Researcher: The target is the HotDog ACOT-type domain of human acetyl-coenzyme A thioesterase: APGEVVMSQAIQPAHATARGELSAGQLLKWIDTTACLAAEKHAGVSCVTASVDDIQFEETARVGQVITIKAKVTRAFSTSMEISIKVMVQDMLTGIEKLVSVAFSTFVAKPVG

The starting nanobody is: QVQLQESGGGLVQPGGSLRLSCAASGFTISDINMYWVRQAPEKGLEWVSTIYVLLDEIYYKESVKGRFTVSRDNAKNTLYLQMNSLKPEDAAQYYCATRDRYTYWGNYPYRGQGTQVTVSS

Computed backbone of the complex, before any changes:
Amino acid sequence: APGEVVMSQAIQPAHATARGELSAGQLLKWIDTTACLAAEKHAGVSCVTASVDDIQFEETARVGQVITIKAKVTRAFSTSMEISIKVMVQDMLTGIEKLVSVAFSTFVAKPVG
Amino acid sequence: QVQLQESGGGLVQPGGSLRLSCAASGFTISDINMYWVRQAPEKGLEWVSTIYVLLDEIYYKESVKGRFTVSRDNAKNTLYLQMNSLKPEDAAQYYCATRDRYTYWGNYPYRGQGTQVTVSS
Repeated sequence: APGEVVMSQAIQPAHATARGELSAGQLLKWIDTTACLAAEKHAGVSCVTASVDDIQFEETARVGQVITIKAKVTRAFSTSMEISIKVMVQDMLTGIEKLVSVAFSTFVAKPVG
Repeated sequence: QVQLQESGGGLVQPGGSLRLSCAASGFTISDINMYWVRQAPEKGLEWVSTIYVLLDEIYYKESVKGRFTVSRDNAKNTLYLQMNSLKPEDAAQYYCATRDRYTYWGNYPYRGQGTQVTVSS
């Protein structure tokens, strides 16, 4: 969709805890990266994270599954925008898709000098 | 002050239905994400479903999808969980809840007393 950024990632052992589950830290890094890209695509200029407004973790994801992160602008103001981020995981053997996380963040466009 | 009160639990046979209610006060349920969670003996709190207000979307744990439906009545400030086709594994203490801005799996600090759902043959 226009204004939406999508990132997909195969979950590897380096992304996971010792029990093979995707770590919250790695997921947060991917969320922020995808959100920033969505903000910059909307604004046409460099953006910075102003706040992380809500982050919720629901189902877990494991090594061998594919995670898909979708970020889009949900509200826009003069120099700021709210970005929603939805994270799904798919089990490639069953095709079942589950909700891993939903996040909301606010980005501010940096003035171009 | 935030208060949540669950009701509507009971004993049902497998395949039966129950409708749980969650009366809220001290805040407006349409303004924040609301959750249904449950706790079976010897288990932690398990996520069941969420209304994400900024997305205007409702999500369900895979094992209850298609059987459970969340709704709300904003005039009564009340959240509902319609549970159909109940299975023995659904037996638990059910809570409605809300969360802080950043919350890890299993952590639901703002919840009511819960209501017991028992499924027996």

Modeller: All structures and binding effects discussed here are computed, not measured.

Researcher: The first step is N33R in the binder's CDR1, numbering sequentially along each chain. What happens?

Modeller: It is predicted to diminish binding. N33 hydrogen-bonds to target D54, whereas the arginine variant has no reliable placement on the target. Arginine might seem a good partner for aspartate, but it may be too long for this space.

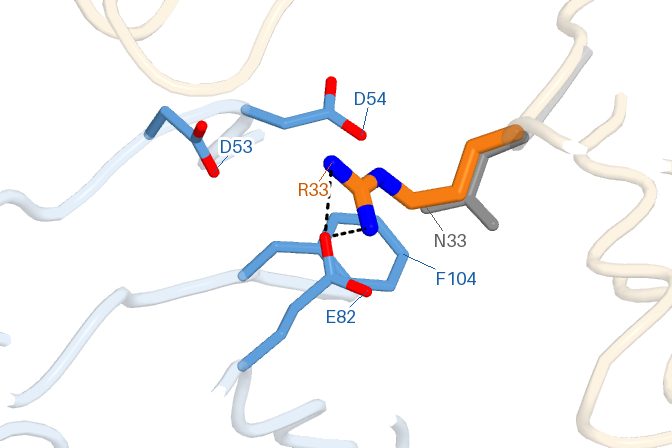
N33R near target D53, D54, E82 and F104, with the binders overlaid, the old side chain gray, the new one orange and target residues blue. Here and below, any dashes link polar atoms that lie close in one sampled model; some don't hold up in repeat predictions, and the text doesn't count them.

Researcher: What about T103G in CDR3?

Modeller: This variant is predicted to bind worse, so the starting design remains the parent. T103 only grazes target I55, Q56 and F57, and the glycine variant's position is uncertain. Those faint contacts do not explain the loss.

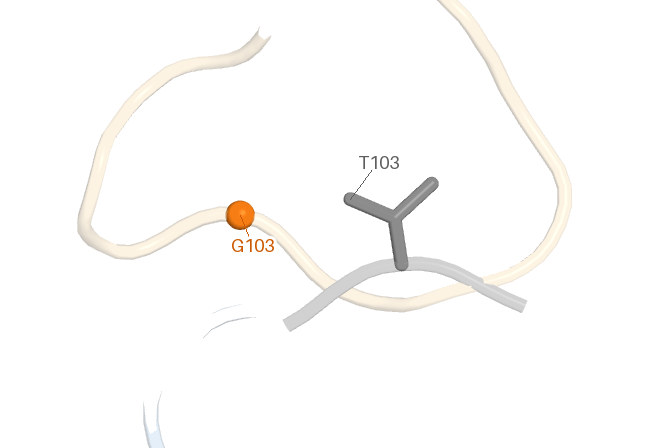
T103G with the binders overlaid and no target residue near enough to draw.

Researcher: And Y52I in CDR2?

Modeller: The mutation is predicted to be damaging. Y52 rests against target Q56, L99 and V102 and hydrogen-bonds to E58. No dependable complex emerges with isoleucine, which is hydrophobic but lacks both the ring and the hydroxyl.

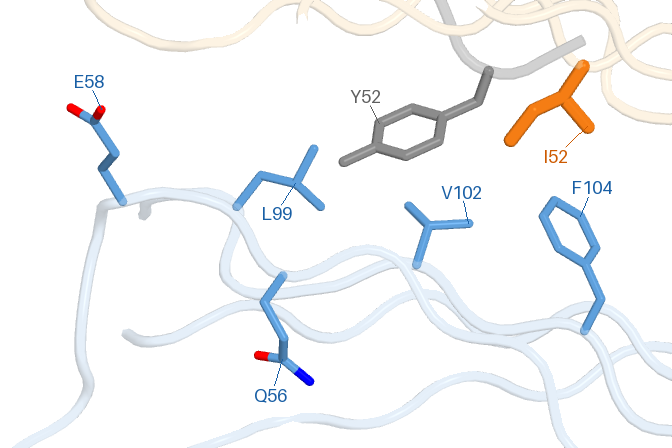
Y52I beside target Q56, E58, L99 and V102.

Researcher: How does R101A in CDR3 fare?

Modeller: It is predicted to bind worse. R101 lies against target D53 and pairs its backbone with that of I55, while the alanine variant's arrangement is unclear. Alanine could still make a backbone bond, which suggests that side-chain length or charge matters beside this acidic stretch.

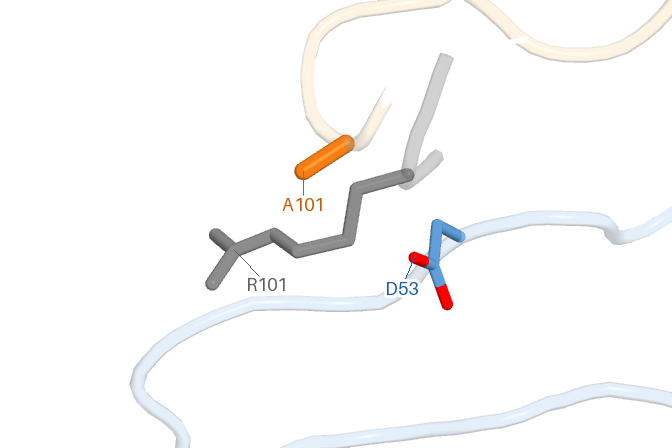
R101A and target D53, with the binders superimposed.

Researcher: What does Y52M do?

Modeller: Methionine is predicted to diminish binding, and it yields no trustworthy pose. Its flexible chain could suit target L99 and V102, but it cannot reproduce tyrosine's hydrogen bond to E58.

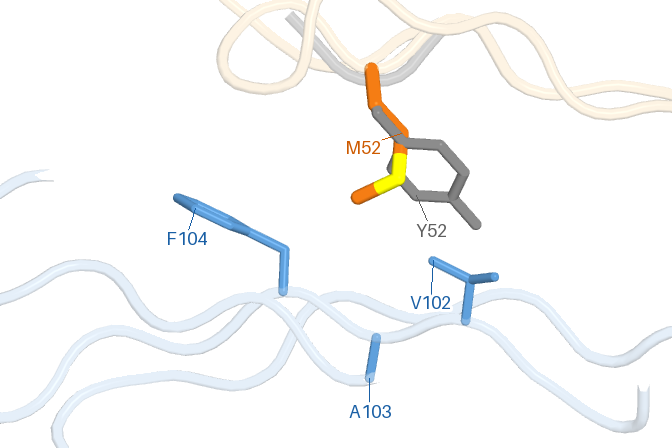
Y52M near target V102, A103 and F104, with the binders overlaid.

Researcher: And Y52L?

Modeller: Leucine is also predicted to be damaging, again without a settled complex. With isoleucine, methionine and leucine all falling short, hydrophobicity alone seems insufficient. This partly polar patch probably needs tyrosine's ring, its hydroxyl or both.

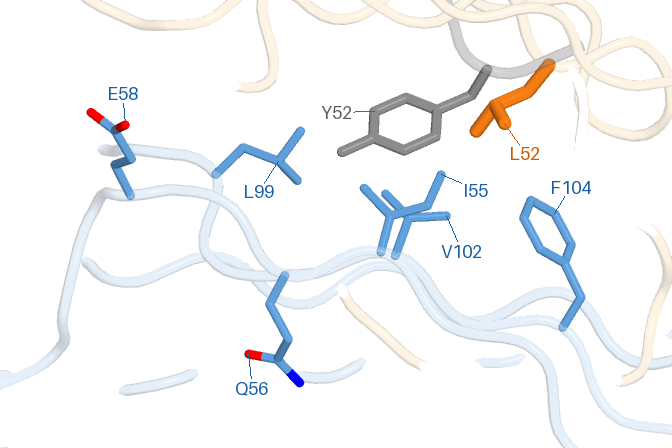
Y52L among target Q56, E58, L99 and V102.

Researcher: What happens with N33S in CDR1?

Modeller: Serine is predicted to be tolerated but brings no gain, so the parent stays. The bond to target D54 disappears, and S33 makes no lasting contact. Elsewhere, binder Y102 meets target D53, while binder Y104 leaves target A24. The bond therefore looks dispensable, and arginine's problem was more likely its bulk.

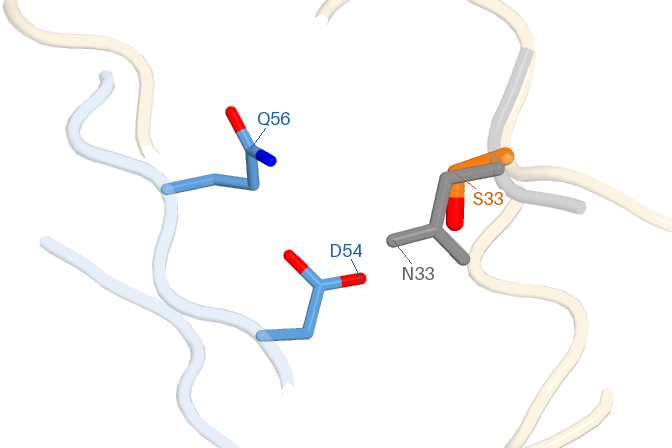
N33S beside target D54 and Q56.

Researcher: How about L54W in CDR2?

Modeller: The prediction is for worse binding. L54 sits against target F104, and the tryptophan variant cannot be placed with confidence. Two aromatic groups can pack well together, but the broad, rigid indole may not fit here.

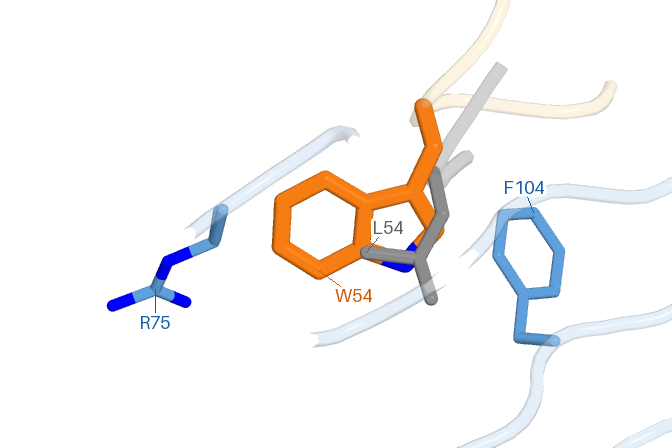
L54W with target R75 and F104.

Researcher: What about R101K in CDR3?

Modeller: It is predicted to boost binding, and this variant becomes the parent. K101 gives up arginine's packing against target D53, keeps the backbone pairing with I55 and adds a hydrogen bond from its own backbone to Q56. Unlike alanine, lysine preserves length and positive charge, and its slimmer tip may let the loop settle against the target strand.

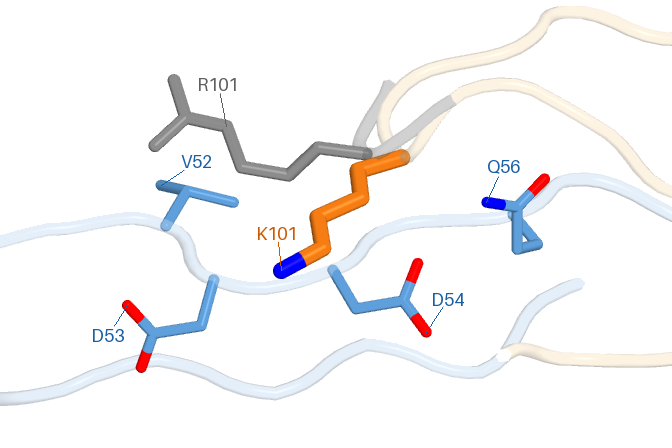
R101K alongside target V52, D53, D54 and Q56.

Researcher: On that parent, what does W105Y in CDR3 do?

Modeller: It is predicted to be severely damaging, so tryptophan stays. W105 spans target A24 and L27 in a helix, along with F57, E58, E59 and T60, and hydrogen-bonds to the E59 backbone. The tyrosine variant has no convincing pose. Its smaller ring may cover too little, or its hydroxyl may land somewhere unsuitable.

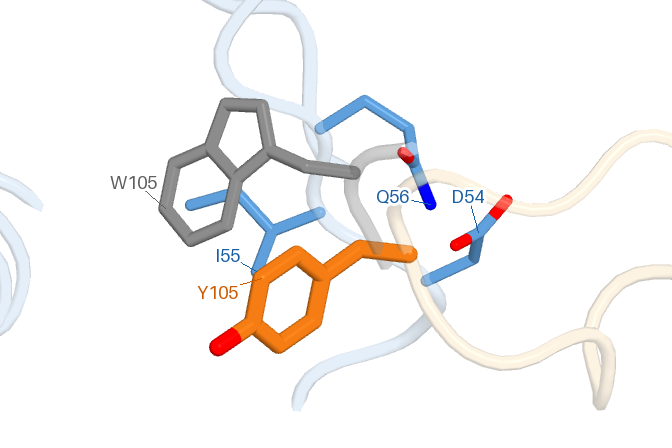
W105Y near target D54, I55 and Q56, with the binders superimposed.

Researcher: And L54R in CDR2?

Modeller: Arginine is predicted to be advantageous and joins K101 in the parent. R54 retains leucine's contact with target F104 and adds a salt bridge to E82. Its flexible stem and charged tip seem to suit this pair in a way tryptophan cannot. Elsewhere, binder Y35 gains a hydrogen bond to target E58, binder Y102 contacts target D54, and binder T103 pairs its backbone with that of target F57.

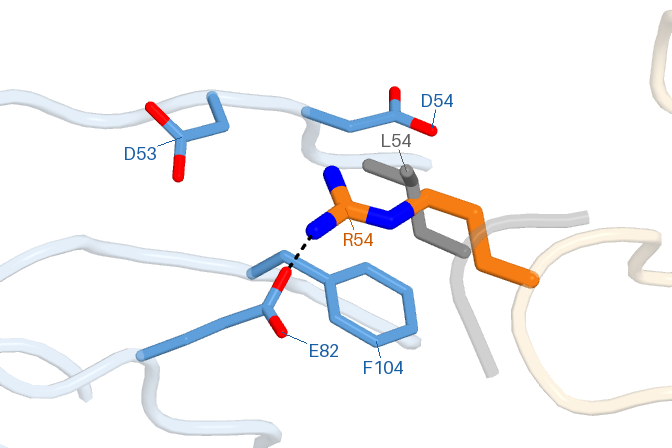
L54R with target D53, D54, E82 and F104.

Researcher: What does T103G do with K101 and R54 present?

Modeller: Here it is predicted to boost binding greatly, and it is carried forward. In this parent, T103 already makes backbone bonds with target I55 and F57. Glycine keeps both and adds one from its backbone to Q56. Binder Y102 trades its contacts with target V52 for packing against F57, and binder Y108 replaces Y35 in bonding to target E58.

The same mutation was unfavorable when this position hardly met the target. Glycine may merely loosen an unanchored loop, yet allow a closer fit once the backbones are paired.

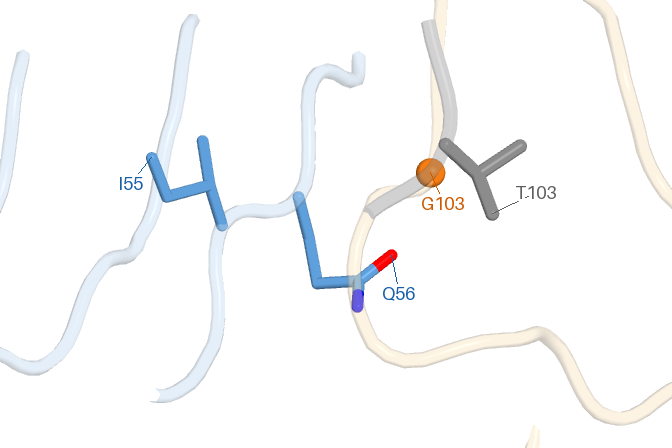
T103G beside target I55 and Q56.

Researcher: How does W105F fare?

Modeller: Binding is predicted to be about unchanged, and the parent keeps W105. Phenylalanine still lies against target E58, E59 and T60, but loses A24, L27, F57 and the bond to the E59 backbone. Those contacts appear dispensable here, so ring size alone may not explain W105Y. Tyrosine's hydroxyl could be responsible, but the parents also differ.

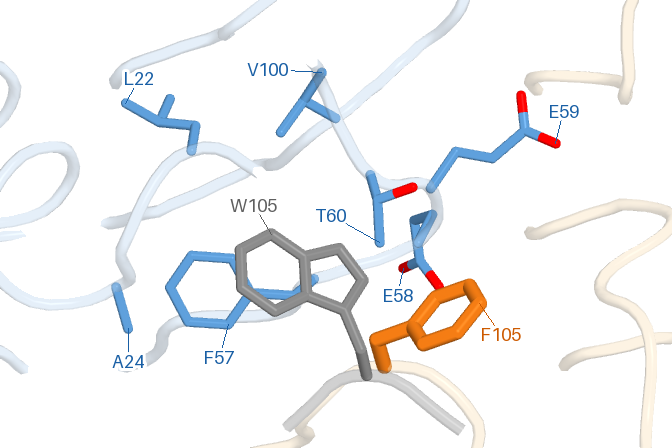
W105F among target A24, F57, E58, E59 and T60.

Researcher: And G103Q in CDR3?

Modeller: Glutamine is predicted to diminish binding, so glycine stays. Q103 keeps the backbone pairing with target I55 and F57, but packs against Q56 instead of bonding to it. Binder K101 loses its bonds to target I55 and Q56, and binder Y102 shifts from target F57 to L28. New contacts from binder W47 to target E58 and binder R99 to target Q56 apparently do not compensate. A side chain here probably disturbs the fit of its neighbors.

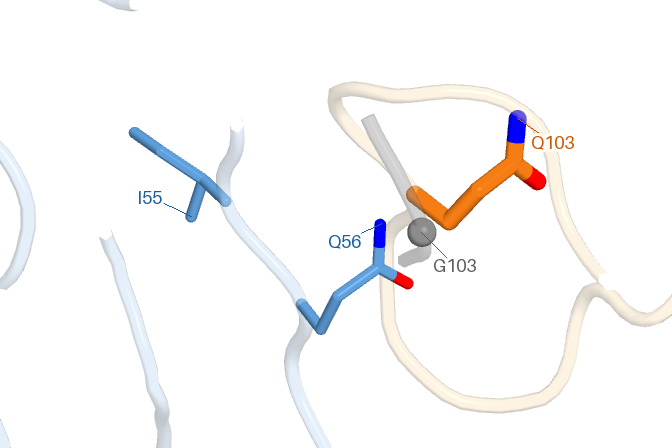
G103Q next to target I55 and Q56.

Researcher: Which design ranks highest overall?

Modeller: The variant carrying L54R, R101K and T103G has a confidently modelled interface and is predicted to bind far better than the start: QVQLQESGGGLVQPGGSLRLSCAASGFTISDINMYWVRQAPEKGLEWVSTIYVRLDEIYYKESVKGRFTVSRDNAKNTLYLQMNSLKPEDAAQYYCATRDKYGYWGNYPYRGQGTQVTVSS

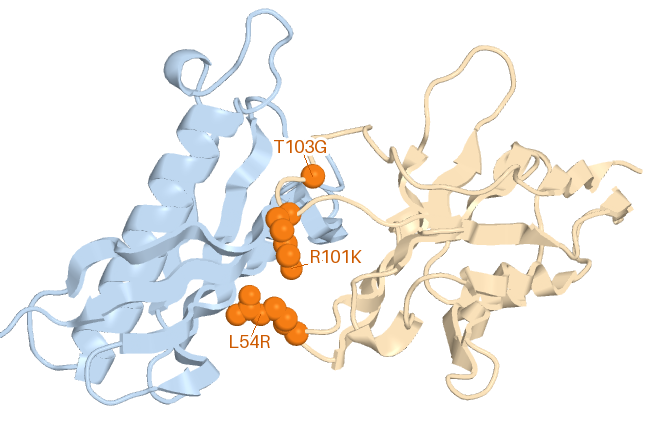
The final complex, with the target pale blue, the binder pale orange and the mutated positions L54R, R101K and T103G as orange spheres.

Researcher: What does this target want from a binder?

Modeller: The predictions favor a CDR3 that pairs its backbone with the target strand from I55 to F57. That means lysine at binder position 101 and, once K101 and R54 are present, glycine at 103. In that setting, either tryptophan or phenylalanine at 105 can cover the adjoining target loop.

In CDR2, they favor tyrosine at 52, linking target E58 with the hydrophobic L99 and V102, and arginine at 54, reaching target E82 and F104. Binder E57, K61 and R99 also form modelled salt bridges with target K86, E59 and E58, respectively, though no step tests them.

The predictions argue against binder arginine at 33, aliphatic replacements at 52, tryptophan at 54, alanine at 101, glutamine at 103 and, in the parent where it is tried, tyrosine at 105.